Scientist: How does a small protein hold on to a site where greasy and charged side chains mingle across helices and a β strand? The target is a polyphosphate kinase N-terminal domain protein from Acinetobacter sp. 1564232.

Target sequence: MTSWPTLASSNQHNLETYINRELSLLEFHKRVLAQAKDIEHPLLERLNFLIIFSRNLDEFFEIRVASLIQKISLMSQATGPEGLPLVEVLKQISKNAHEAVEEQYKILNYTLLPQLQGYGVHLALLQIG

Starting binder, 81 residues: DDDDDDDYLLVLIFRFPDKDGDDDGPGDELTVKVPISKRKSPKERANLIRDELLEKAKDSNLSPKNVDRFERILRPLFHPQ

Colleague: It has to bury the greasy groups without stranding the polar ones. All structures and binding changes here are computed predictions, not observations. The starting binder has no reliable placement on the target, and each variant is compared with the incumbent, the best design so far.

Scientist: What happens to binding when the binder carries I36V?

Colleague: Binding probably improves, and this variant becomes the incumbent. The smaller valine, in the binder's second strand, makes no lasting target contact, so the interface doesn't explain the gain.

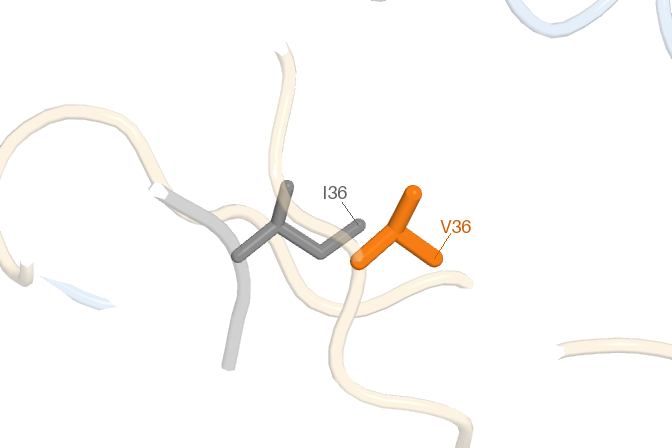
I36V, old side chain gray and new orange, with no target residues (otherwise blue) close enough to draw. Only one of the repeated predictions is pictured each time, with dashes for its possible hydrogen bonds; the text goes by what most predictions agree on, which may be fewer bonds.

Scientist: Does R45D outperform the incumbent?

Colleague: No, it is predicted to underperform. Binder R45, in the first helix, forms a salt bridge with the target's E45. Aspartate may repel that glutamate, and the placement becomes uncertain.

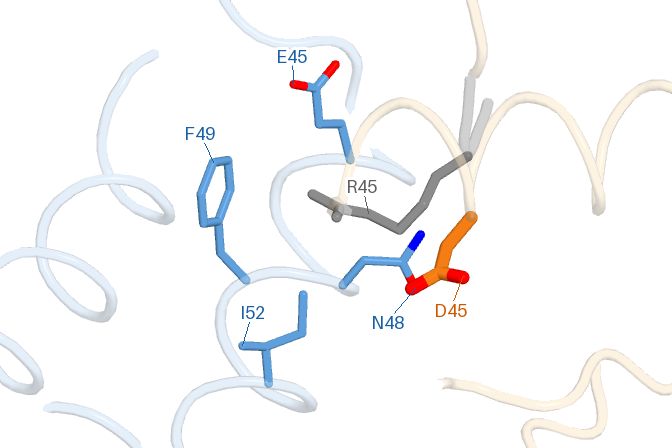
R45D with target E45, N48, F49 and I52.

Scientist: Does R45K leave binding unchanged?

Colleague: No, predicted binding goes down. Lysine keeps the charge but yields no dependable pose, so positive charge alone apparently cannot replace arginine.

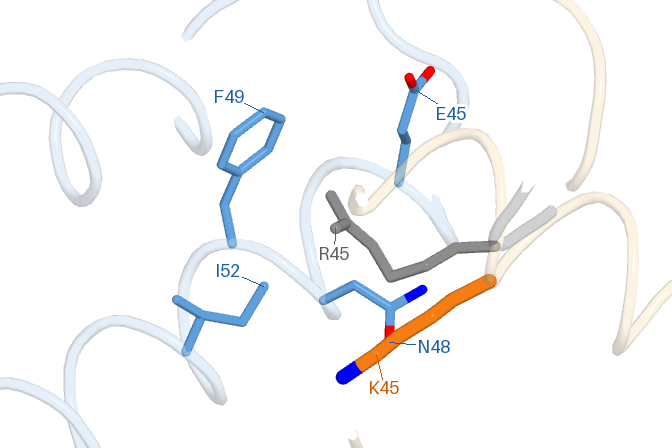
R45K with target E45, N48, F49 and I52.

Scientist: With D7M, Y8Q, K38L and R45G, should we expect improvement?

Colleague: No, expect no meaningful change, so the incumbent stays. In the binder's first strand, position 7 loses a backbone hydrogen bond to target R55, and position 8 loses its bond to target N48. Loop residue 38 trades polar links to target N56 and E59 for contact with I51 and R55. G45 only grazes target N48, so the salt bridge to E45 seems dispensable here. New contacts, including binder L10 against target L47 and L123, may compensate.

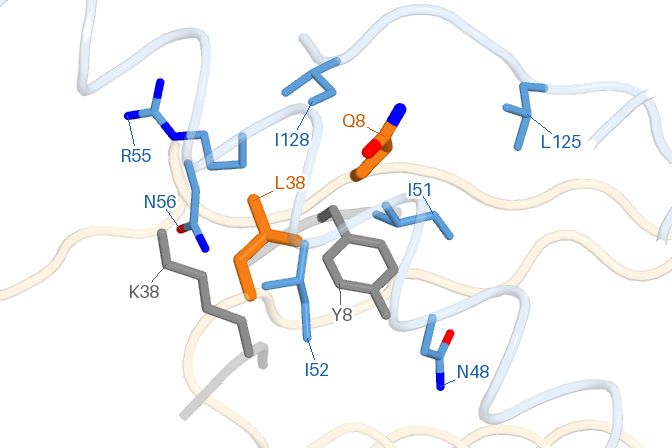
Y8Q and K38L with target N48, I51, I52, R55 and N56.

Scientist: What does I13T do to binding?

Colleague: It probably deteriorates. Binder I13, in the first strand, pairs its backbone with target H122 and leans on that residue. Threonine is also β-branched but smaller and more polar, which may explain why the pose turns unreliable.

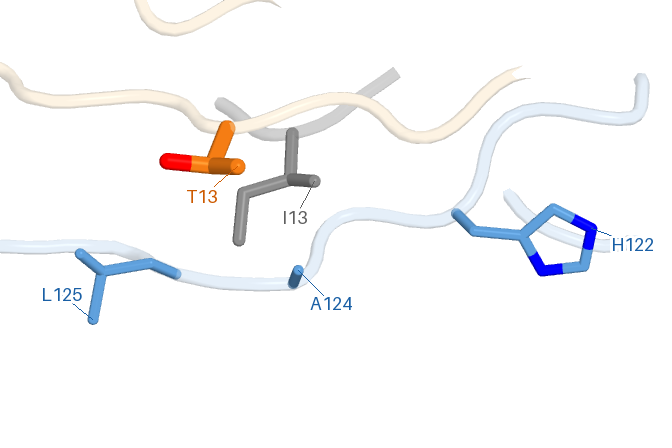
I13T with target H122, A124 and L125.

Scientist: Do F14M, R15H and H79M together beat the incumbent?

Colleague: No, they are predicted to fall far short, with no trustworthy pose. Binder F14 rests on target V121, R15 pairs its backbone with target G120, and loop residue H79 brushes target P42. No single substitution can be blamed.

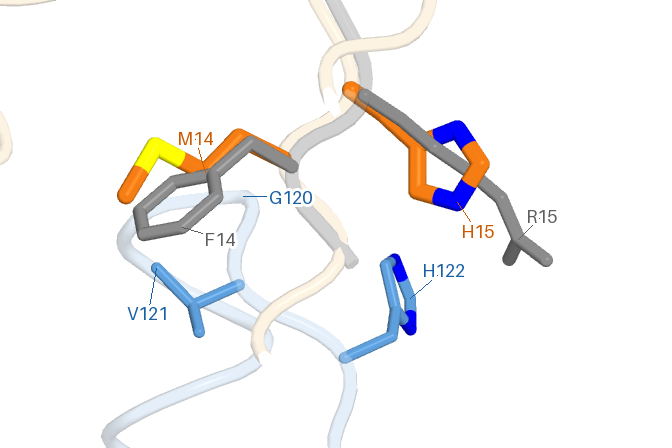
R15H and F14M with target G120, V121 and H122.

Scientist: Is binding unchanged by F14W?

Colleague: No, predicted binding drops sharply, and the placement is uncertain. Tryptophan is aromatic too, but the space by target V121 may suit phenylalanine's particular shape.

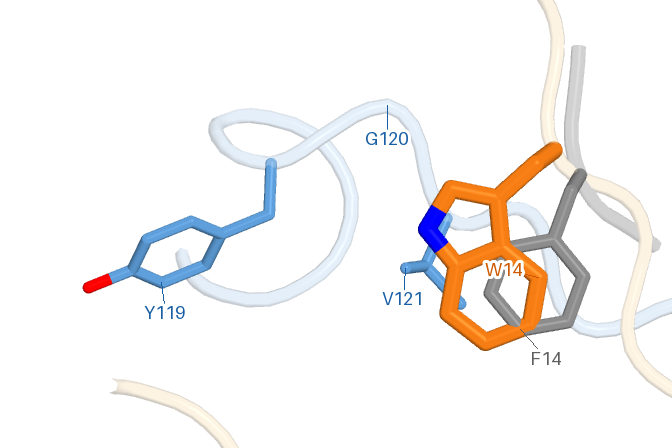
F14W with target Y119, G120 and V121.

Scientist: Should we expect R15E to help?

Colleague: Yes, improvement is expected, making this the incumbent. Glutamate keeps the backbone bond to target G120 and the contact with H122, and adds a hydrogen bond to that histidine. A carboxylate is a good acceptor for an imidazole, which plausibly explains the gain.

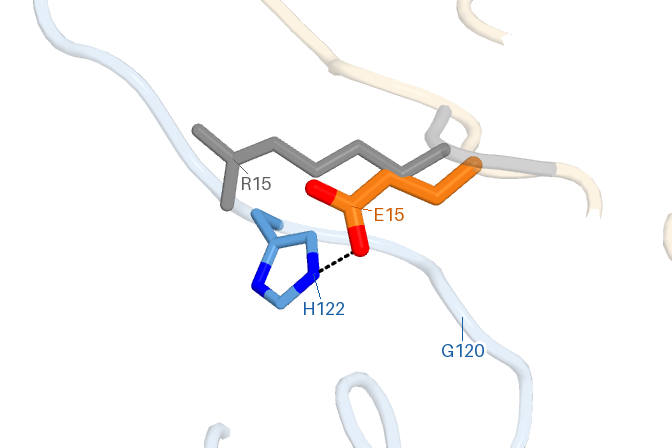
R15E with target G120 and H122.

Scientist: What happens with Y8M?

Colleague: Binding probably improves, and the variant takes over. Tyrosine hydrogen-bonds to target N48 and touches I51, I52 and R55, whereas methionine lies against R55, L125 and Q127. Binder D7 and L9 gain backbone bonds to target I128 and L126, so the flexible side chain may let the strands pair further.

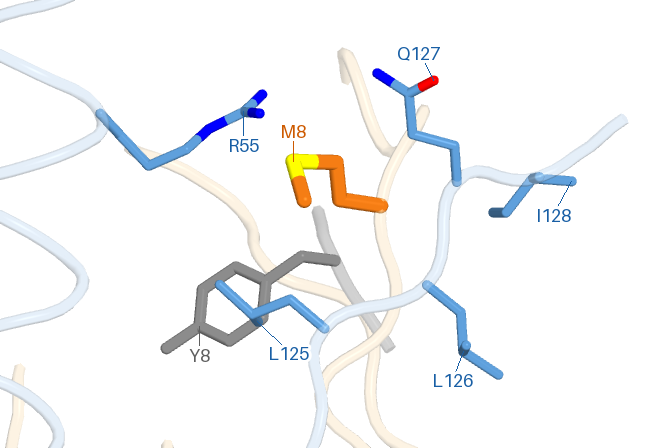
Y8M with target R55, L125 and Q127, the old binder laid onto the new pose.

Scientist: Does the combination of L12Y, L77H and F78Q outperform it?

Colleague: No, it is predicted to do far worse, and cannot be placed reliably. Binder L12 contacts target L123, while L77 and F78, in the second helix, cover target L44. Each substitution brings a polar group to a greasy surface, a likely shared cost.

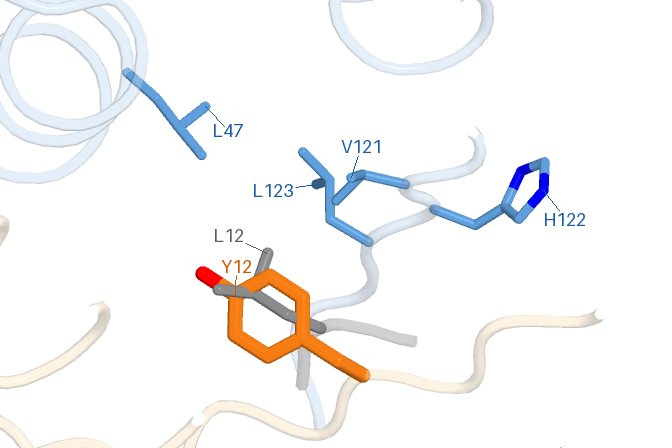
L12Y with target L47, V121 and L123, the variant laid onto the earlier pose.

Scientist: Do V11R, P42A and K43F leave binding as it is?

Colleague: No, predicted binding falls steeply, and no convincing pose remains. Binder V11 pairs with target A124 and touches L126. In the first helix, binder P42 sits against target E45, N48, F49 and I52, and K43 against E45. Arginine may suit the nonpolar strand site poorly, but its effect isn't isolated.

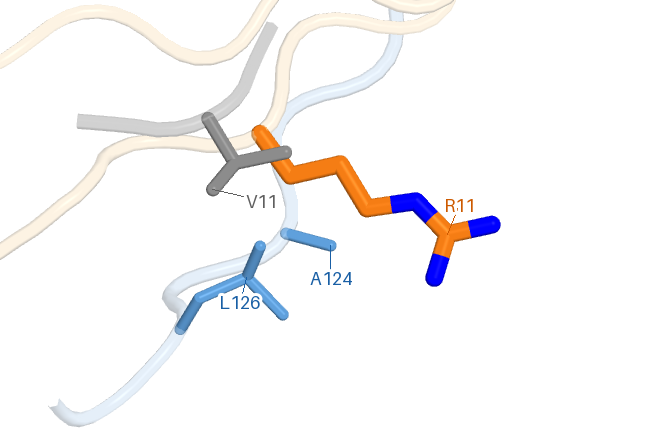
V11R with target A124 and L126.

Scientist: If we introduce L9F, L12K, E15Q and K43Y, should the binder improve?

Colleague: No, expect a large decline and an uncertain pose. Binder L9, against target I128, grows bulkier, position 12 puts a charge by target L123, and position 15 loses its charge by target H122. Any of these, or the ring replacing K43, could contribute.

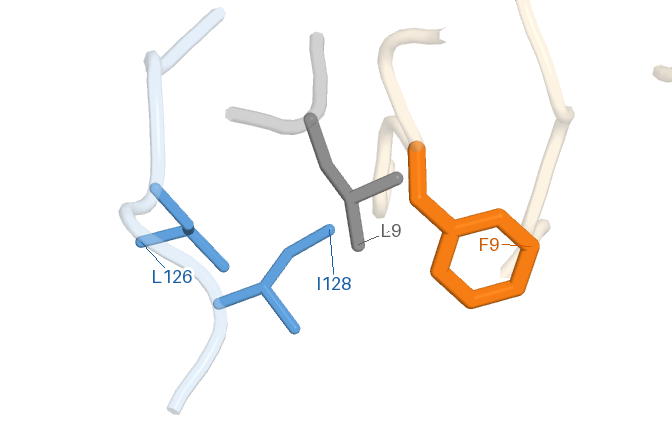
L9F with target L126 and I128, the variant laid onto the earlier pose.

Scientist: How does binding respond to E29Q?

Colleague: It probably deteriorates greatly. Neither residue at this second-strand position keeps contact with the target. Binder M8 shifts from target L125 toward I51 and I52, and the backbone bonds to I128 and L126 disappear. That lost pairing may matter, though the contacts don't show why it happens.

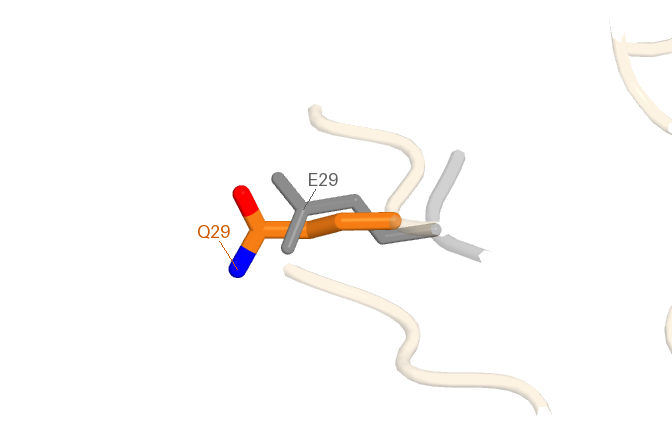
E29Q, with no target residue close enough to draw.

Scientist: Is a variant with D5T, D6F, M8D and H79V ahead of the incumbent?

Colleague: No, it is predicted to trail far behind, without a credible pose. Binder D5 gives up a salt bridge with target R55, and aspartate replaces the methionine lying on target L125. Both seem costly, but cannot be separated from the substitutions at lightly engaged loop positions 6 and 79.

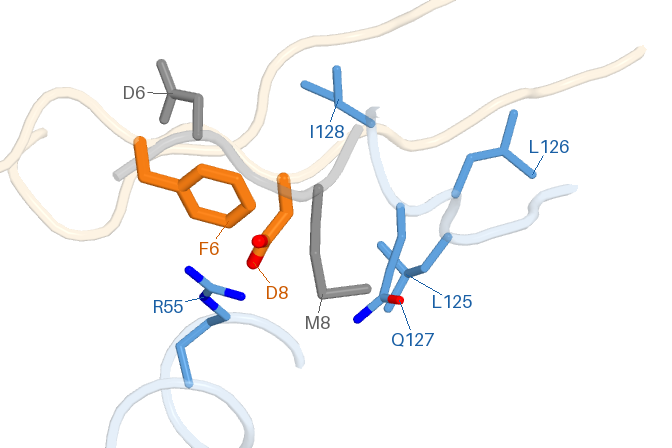
M8D and D6F with target R55, L125 and I128, the variant laid onto the earlier pose.

Scientist: Does binding stay put with L10M, L12F, S37P and R45L?

Colleague: No, predicted binding goes up, giving a new incumbent. Binder position 10 keeps target L125 and exchanges I51 for L47 and L123, while F12 adds L44 to its contact with L123. P37 gains a backbone bond to target R55. Binder R45 in this background only rests on target N48, as leucine does too. Fuller coverage of the leucines may help, but the credit is shared.

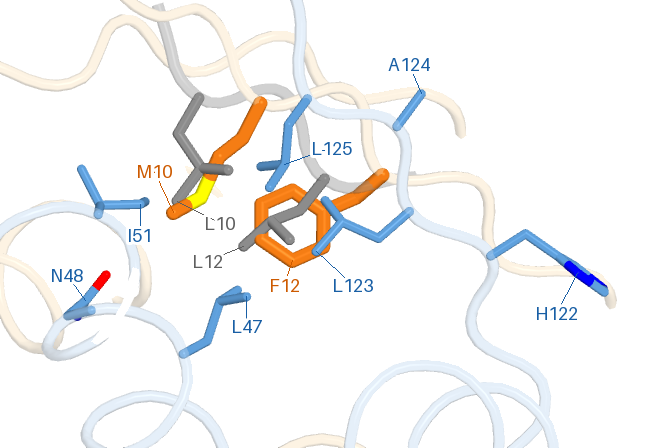
L10M and L12F with target L47, I51, L123 and L125.

Scientist: Would we expect H79E to be an improvement?

Colleague: No, expect no meaningful change, and the incumbent stands. Both side chains only skim target P42, so the new charge probably has little to act on.

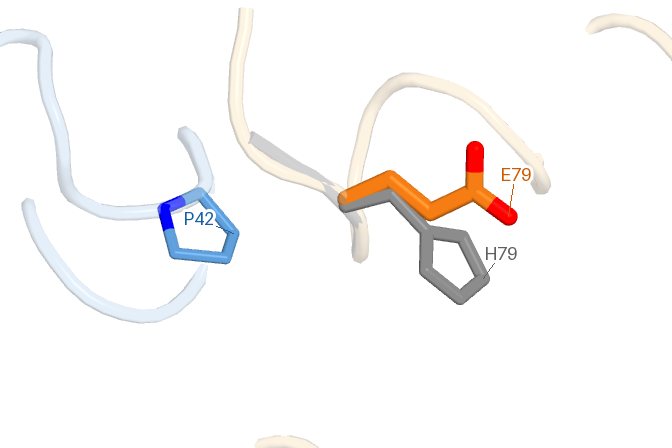
H79E with target P42.

Scientist: What happens when the binder carries D6A, P42A and P76H?

Colleague: Binding probably improves, and the substitutions are kept. Binder position 6 still grazes target I128, and position 76 still meets target Y119. A42 loses target I52 but retains E45, F49 and the backbone bond to N48. These contacts don't explain the gain, though they show P42A can be tolerated.

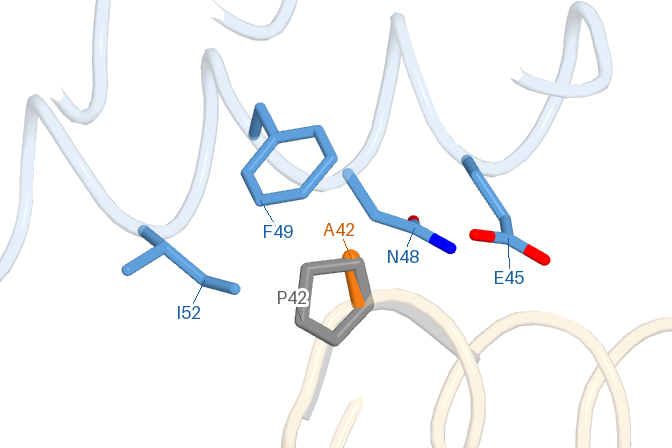
P42A with target E45, N48, F49 and I52.

Scientist: Which design is best overall?

Colleague: That last variant, which has a confidently modelled interface and is predicted to bind far better than the start. It carries D6A, Y8M, L10M, L12F, R15E, I36V, S37P, P42A, R45L and P76H.

Final sequence: DDDDDADMLMVFIFEFPDKDGDDDGPGDELTVKVPVPKRKSAKELANLIRDELLEKAKDSNLSPKNVDRFERILRHLFHPQ

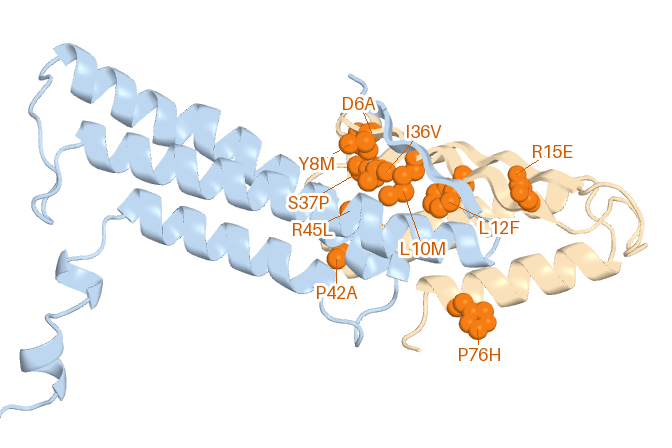
The final complex, target pale blue and binder pale orange, with side chains that differ from the start as orange spheres.

Scientist: So what does this target want?

Colleague: The predictions favor a binder strand, positions 7 to 15, whose backbone pairs with target G120 through I128. Its side chains should be mostly nonpolar: methionine at 8 and 10 against target L125, phenylalanine at 12 against L44 and L123, isoleucine at 13, and phenylalanine at 14 against V121. Acidic residues suit the ends, with binder D7 meeting target R55 and binder E15 meeting H122. On the helices, binder L77 and F78 cover target L44, and A42 and L45 sit by target N48.

The predictions argue against threonine at binder position 13, tryptophan at 14, aspartate or lysine at 45, and neutralizing E29 despite its lack of target contact. Less certainly, since those substitutions come in groups, avoid charges at 8, 11 and 12 and polar side chains at 77 and 78.